Target, the CS1 type fimbrial major subunit of Pseudomonas: MTHRVNHMIKQCILGTLMATAVLASVGAWAAREEHTFEVSLTIPSRPFYIIPAEPDWIHRTQRLAWDYPRATLGGLEKNFDLRHDSGAIEARLGSDPYLENGRPGEVIELQVTFNAVELSSHITPRQVLSQEEAAAGKRVALKISPVEPAGGYRSGDYSGNVVLLFNARAPGVE

Starting design, an 82-residue minibinder: DDDEDEDDEDEDEDEDFFSLIRLENPANGRAWYLLFVDMPGNLDGDDDDGEESRARMRAIRERRRAEMLRVLEEQIRALAER

Computed backbone of the complex, before any changes:
């Protein structure tokens, strides 16, 4: 099973490489332009990026802390630096966010905000940085907060993940 | 922490590291980012570490990976169509 999942991941990566290779044969032309731009002092920077403000946490599992005296589950807050030269940045979730312990009905829903904007899995993304903020660059917080279930938390090991999708809004496209 | 390493890590290295992925269309430079945050927790300190609990957690992890792959494939396909 683990080997099968790794095989599936490798096939997705191969699909990306094939799509990139098709676009990269067109991109041989783009590579020439990149060299041309690097000769000039106005080399274009990466126009849209998102990076974690602190390195390396993003590759580790993120344990939420259990507060024994209050019987509450803590959240996660991490900072990111975002920039986009020519448009707003928008985001949504790729799936509904929750933790589960594998028993029926025992889930912990999660609330996810990015730059104080609550995100959902609805296909229409929400703006998380305006064009002005994105052009200046901004450090903002991702917050993931458990929502206490009716009747309180049930004990046990829980697991889940949060999937965020970010893209840059083109000017005038909306 | 010392390992005998055997277990090796060759297989583990693929499992955990699709955390922040940039997809880019090389023809126009448009890019999407996907961020995956893996979030285990243990409530109340009970360690239900029996075979059934381990099987439940393994099943959850497998479903999570399948969902991650599906989302990634959808975004790759959407990018390739532009």
């Amino acid at each position: 099973m683990t080997h099968r999942v790794n095989h599936m991941i490798k096939q997705c990566i191969l699909g990306t490489l094939m799509a990139t290779a098709v676009l990269a044969s067109v991109g041989a032309w783009a590579a020439r332009e990149e060299h041309t731009f690097e000769v000039s002092l106005t080399i274009p920077s990466r126009p849209f990026y998102i990076i974690p403000a602190e390195p390396d946490w993003i590759h580790r599992t993120q344990r939420l802390a259990w507060d024994y005296p209050r019987a509450t589950l803590g959240g996660l807050e991490k900072n990111f630096d975002l920039r986009h030269d020519s448009g707003a940045i928008e985001a949504r979730l790729g799936s509904d966010p929750y933790l589960e312990n594998g028993r029926p009905g025992e889930v912990i829903e999660l609330q996810v905000t990015f730059n104080a904007v609550e995100l959902s899995s609805h296909i229409t993304p929400r703006q998380v940085l305006s064009q002005e903020e994105a052009a200046a660059g901004k450090r903002v917080a991702l917050k993931i907060s458990p929502v206490e279930p009716a009747g309180g938390y049930r004990s046990g090991d829980y697991s889940g993940n949060v999937v965020l999708l970010f893209n840059a809004r083109a000017p005038g496209v909306e | 922490d010392d390992d005998e390493d055997e277990d090796d890590e060759d297989e583990d290295e693929d499992e955990d590291f699709f955390s922040l992925i940039r997809l880019e269309n090389p023809a126009n430079g448009r890019a999407w980012y996907l961020l995956f945050v893996d979030m285990p927790g243990n409530l109340d300190g009970d360690d239900d570490d029996g075979e059934e609990s381990r099987a439940r957690m393994r099943a959850i992890r497998e479903r999570r990976r399948a969902e991650m792959l599906r989302v990634l494939e959808e975004q790759i396909r959407a990018l390739a169509e532009r």

The site centres on the target strand from D157 to A168. The binder's second strand pairs with it through backbone hydrogen bonds and sets side chains against nonpolar target residues such as F48, F80 and I144. The binder's helix passes over a more polar patch around target E100. All structures and outcomes here are computed by a prediction model rather than measured, and real binding may differ. Each design is made from the best so far, called the template.

The first design combines Y33F, M57E and M68F. Binder Y33 rests against target F48, Y49, I50 and F166, M57 lies on target D157 and S159, and M68 grazes target N161. With these swaps, the binder is predicted to grip far worse. No reliable pose emerges, so contacts cannot explain the loss. A glutamate beside target D157 may be repelled, but no swap can be blamed alone.

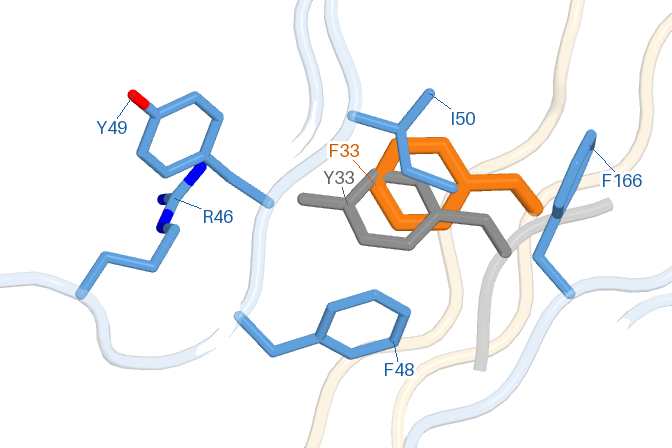
Y33F laid onto the earlier pose near target F48, I50 and F166, with the old side chain gray, the new one orange and target residues blue. Dashes in these pictures mark polar contacts in a single prediction; a bond that most other predictions lack is treated as absent in the text.

The next design pairs F18A with N42R. Binder F18 has no lasting contact, while N42 hydrogen-bonds to target D157. For this binder, the pair is modelled as binding-neutral. A18 meets target I58 and R42 forms a salt bridge with D157, perhaps merely exchanging one polar link for another.

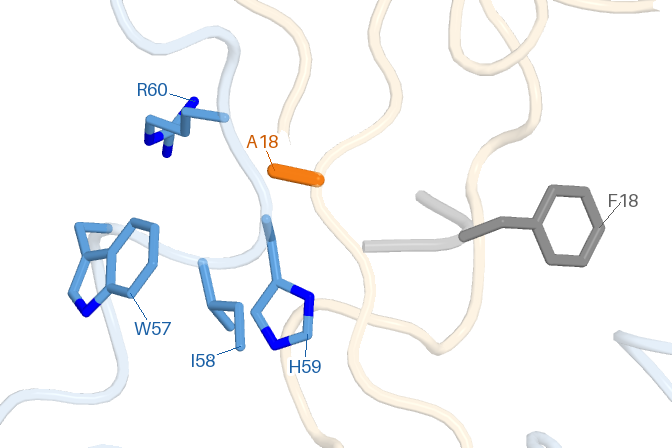
F18A near target I58 and H59, with the old binder laid onto the new pose.

D44P alters a binder loop residue that leans on target S155. Following the swap, the complex shows improved predicted binding, and this design becomes the template. P44 lies against target W66 and Y68. Proline's nonpolar ring probably suits these aromatics better than a carboxylate does, and it may also steady the loop.

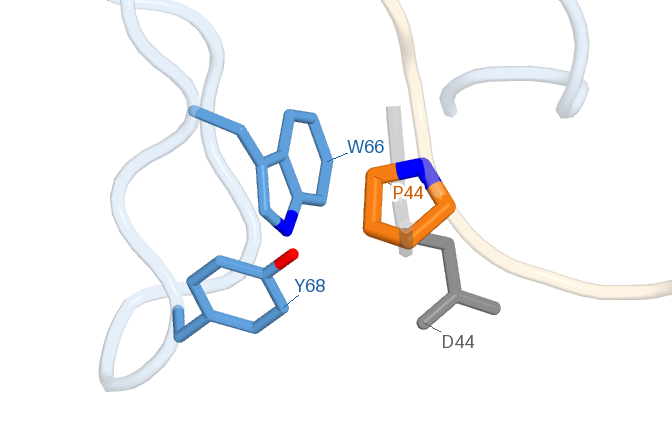
D44P beside target W66 and Y68, with the old binder laid onto the new pose.

E6M falls in the binder's acidic N-terminal stretch, where E6 makes no persistent contact. With E6M, the binder is expected to grip about the same. Methionine finds no partner either, which likely explains the indifference.

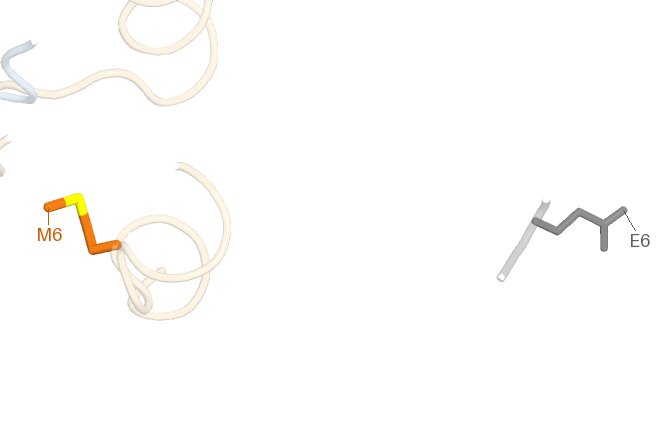
E6M, with the old binder laid onto the new pose and no target residue near enough to draw.

S53R replaces a serine in the binder's helix that hydrogen-bonds to target D157. The swap is computed to be binding-neutral. R53 lies against D157 and forms a salt bridge with it, but the cost of desolvating and ordering arginine may cancel the gain.

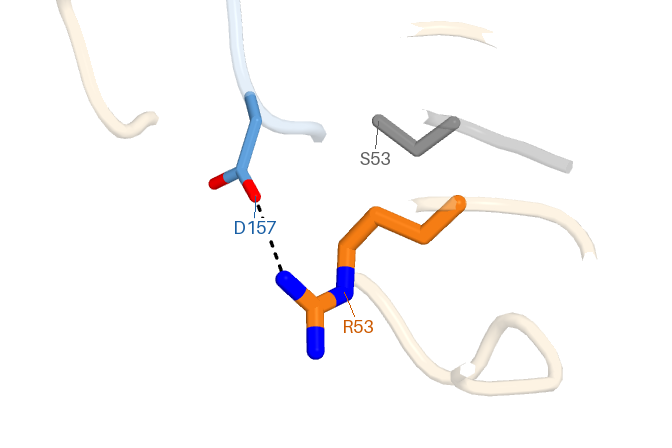
S53R beside target D157.

R63K changes the binder helix residue that forms a salt bridge with target E100. Following the swap, predicted binding is essentially unchanged. Lysine keeps the bridge, suggesting that either positive side chain serves.

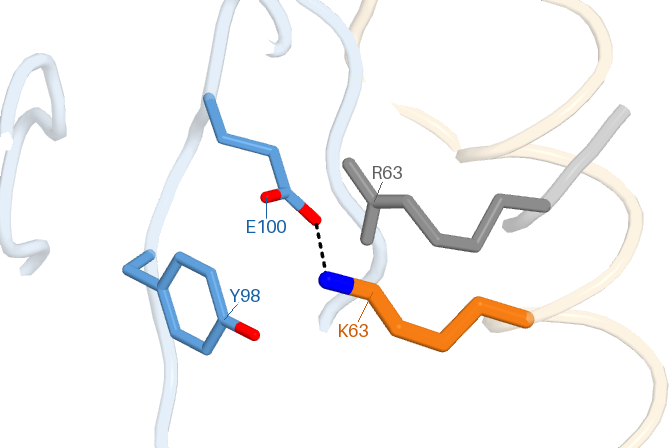
R63K near target Y98 and E100.

Y33I, P40A and R64Q come together. On the binder's second strand, Y33 touches the target's F48 and F166 cluster, and P40 touches target T61, R63 and L64. In the helix, R64 contacts target Y98, E100 and N161. With these swaps, the binder is predicted to grip better, and all three enter the template.

I33 keeps the cluster's contacts, so an aromatic ring appears unnecessary there. A40 makes backbone hydrogen bonds with target Q62 as well as L64, plausibly because alanine has the amide hydrogen that proline lacks. Q64 hydrogen-bonds to both the side chain and backbone of target S159. The share due to each swap is unknown.

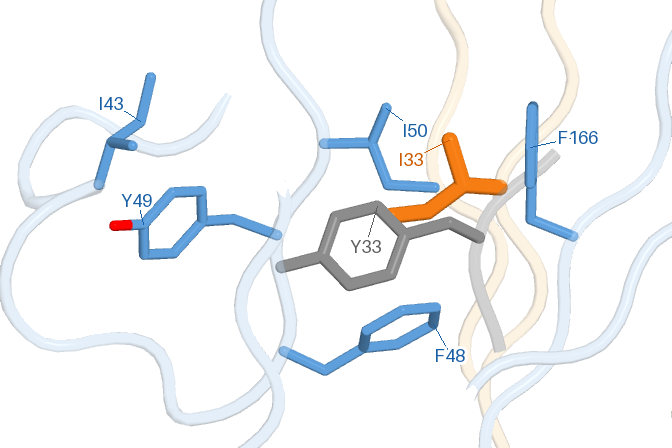
Y33I among target F48, Y49, I50 and F166.

D38K reverses the charge of a binder strand residue that hydrogen-bonds to target T61. In the model, this swap is binding-neutral. K38 gives up that bond but still touches T61 and pairs with the backbone of target Q62, so the main chain may matter more here than the charge.

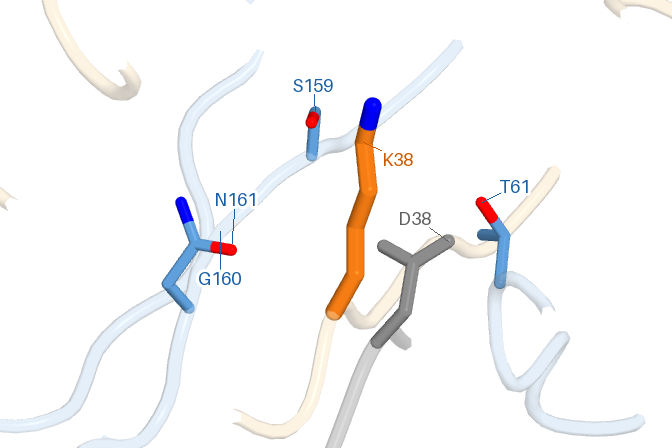
D38K near target T61, S159 and N161.

Another design combines S19H, E24M and L34Y. Binder S19 hydrogen-bonds to target H59 and the backbone of I58, E24 has no regular partner, and L34 rests on target L165. Following these swaps, the complex shows impaired predicted binding. H19 touches the same residues without the hydrogen bonds, M24 brushes target E38, and Y34 spans target V163 and L165. The lost bonds or the added bulk could be responsible, and the template stays as it was.

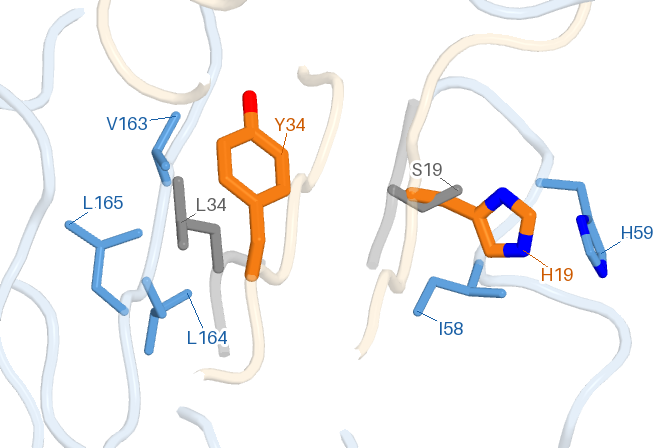
S19H and L34Y with target I58, H59, V163 and L165.

W32M and V71I change a binder strand residue lying on target N167 and a helix residue that only skims target G94 and V163. With this pair, the binder is expected to grip better, and both swaps join the template. M32 settles on target L165, while I71 makes fuller contact with G94 and V163. A closer nonpolar fit is the likely reason, though neither swap is tested alone.

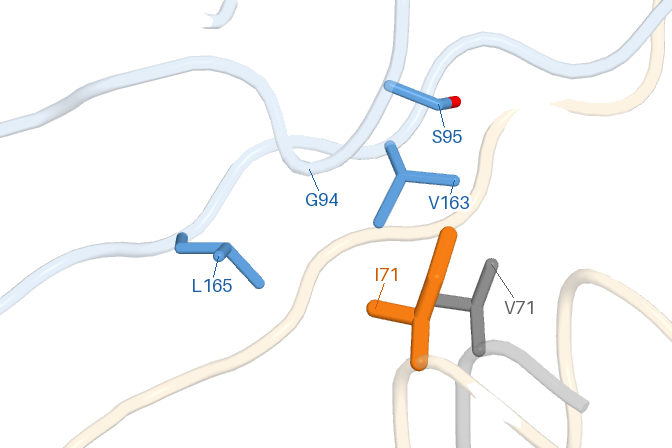
V71I near target G94, S95, V163 and L165.

D7E lengthens a residue in the binder's acidic stretch that has no stable contact. The swap is predicted to be binding-neutral. E7 also stays unengaged and carries the same charge, so the target presumably meets nothing new.

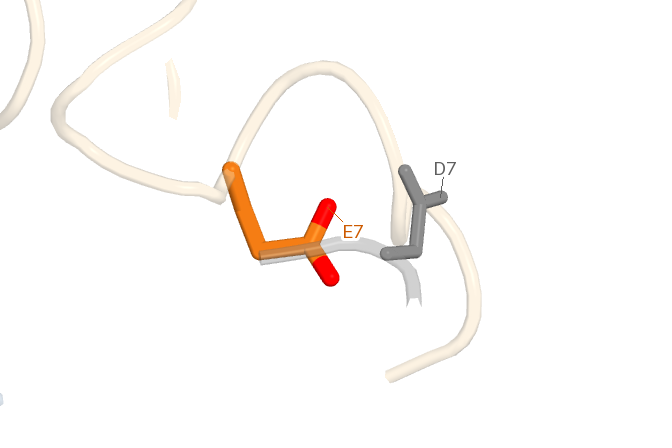
D7E, with the old binder laid onto the new pose and no target residue within drawing range.

G29N and A31R sit early in the binder's second strand, where G29 has no settled contact and A31 touches target F48. Following the swaps, modelled binding is about the same. N29 grazes target E174, while R31 keeps F48 and adds hydrogen bonds to the backbones of target R46 and A168. The contacts do not explain why these additions bring no gain.

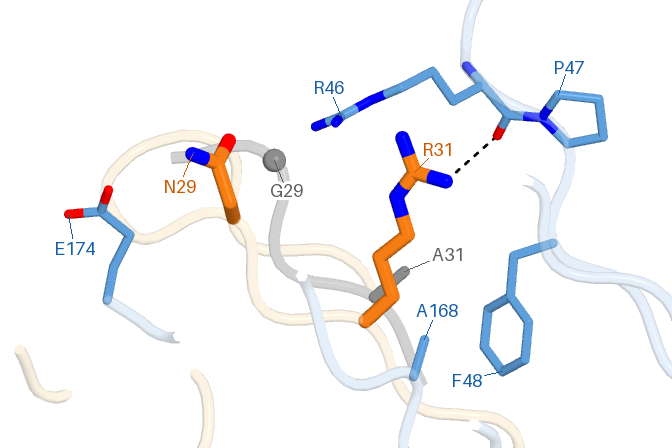
A31R and G29N with target R46, F48, A168 and E174.

P26L, I60F and E67R are made together. Binder P26 touches target T36, I60 lies along target E100, N101 and G102, and E67 just reaches target S95. With these swaps, the binder is predicted to grip worse. L26 extends over target T36 to E38, and R67 hydrogen-bonds to target Y98. F60 leaves N101 and G102 for target S159 and G160, while binder M57 loses target Y158 and S159. The ring may crowd its helix neighbour, but the cause is not isolated.

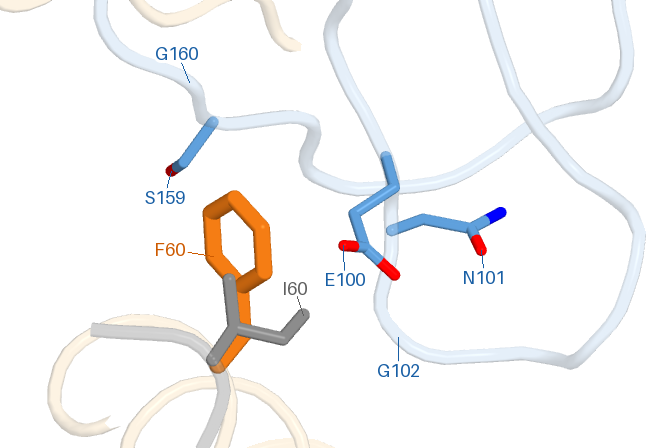
I60F among target E100, N101, G102, S159 and G160.

A31R is then made alone, replacing the binder alanine on target F48. It is computed to be binding-neutral. R31 again bonds to the backbones of target R46 and A168, and binder R22 no longer sits near the like charge of R46. The position seems to tolerate a long side chain without rewarding it.

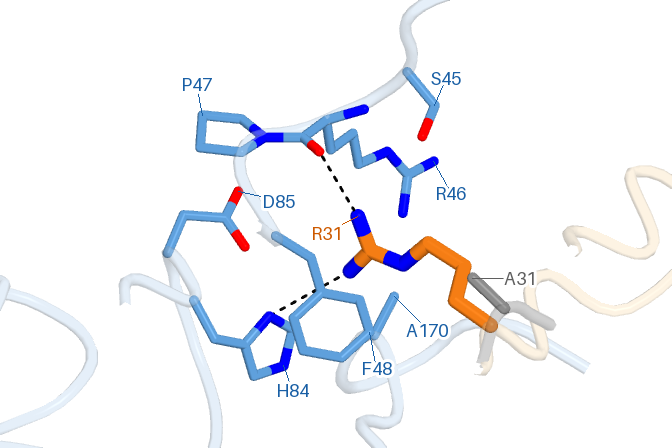
A31R near target R46, P47 and F48.

L35I and L43Q alter two binder leucines. L35 touches target I58, F80, L164 and F166, and L43 touches target W66, L73, Y153, S155 and Y158. Following the swaps, the complex shows essentially unchanged predicted binding. I35 loses I58, while Q43 loses L73 and Y158 but reaches target R154 and hydrogen-bonds to the S155 backbone. The polar gain may offset the lost packing.

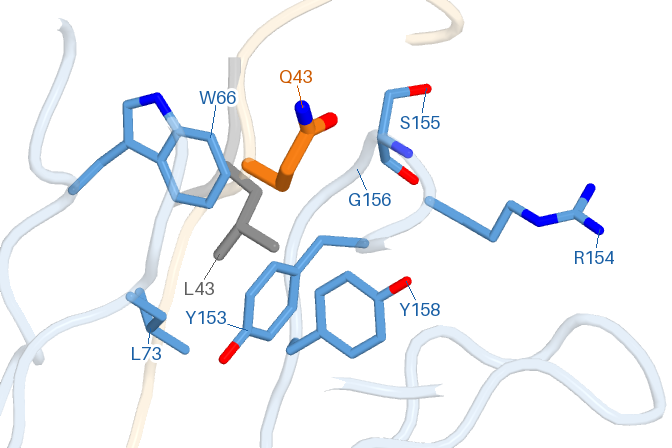
L43Q among target W66, L73, Y153, S155 and Y158.

The best design overall carries W32M, Y33I, P40A, D44P, R64Q and V71I. Its interface is modelled with confidence, and it is predicted to bind far better than the starting design.

Final sequence: DDDEDEDDEDEDEDEDFFSLIRLENPANGRAMILLFVDMAGNLPGDDDDGEESRARMRAIRERQRAEMLRILEEQIRALAER

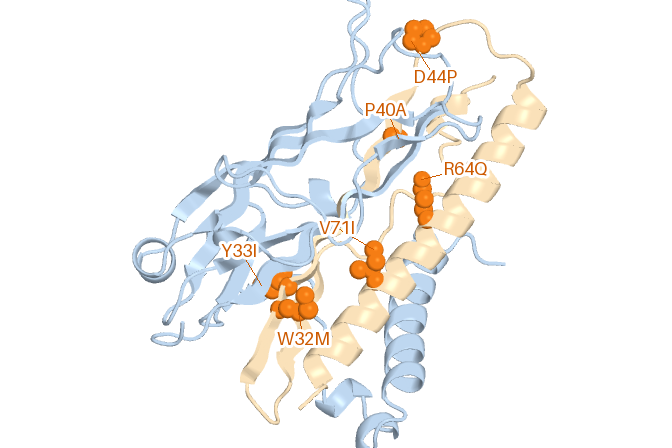
The final complex, with the target pale blue, the binder pale orange and side chains that differ from the start as orange spheres.

The predictions favor a binder strand that pairs with the target backbone from Y158 to F166 and presents nonpolar side chains at binder positions 33, 35, 37 and 39. Proline at binder 44, against target W66 and Y68, is the only gain traced to a single swap. As parts of combined swaps, the model favors isoleucine at binder 33, a free backbone amide at 40, glutamine at 64 facing target S159, and methionine at 32 and isoleucine at 71 over target L165 and V163. Either arginine or lysine at binder 63 suits target E100.

The predictions give no reward for the swaps in the acidic stretch or for added salt bridges to target D157. They disfavor the combinations that put an acid at binder 57, remove the hydrogen bonds of binder S19, or place an aromatic ring at binder 60, although each of these is a suspect rather than an established cause.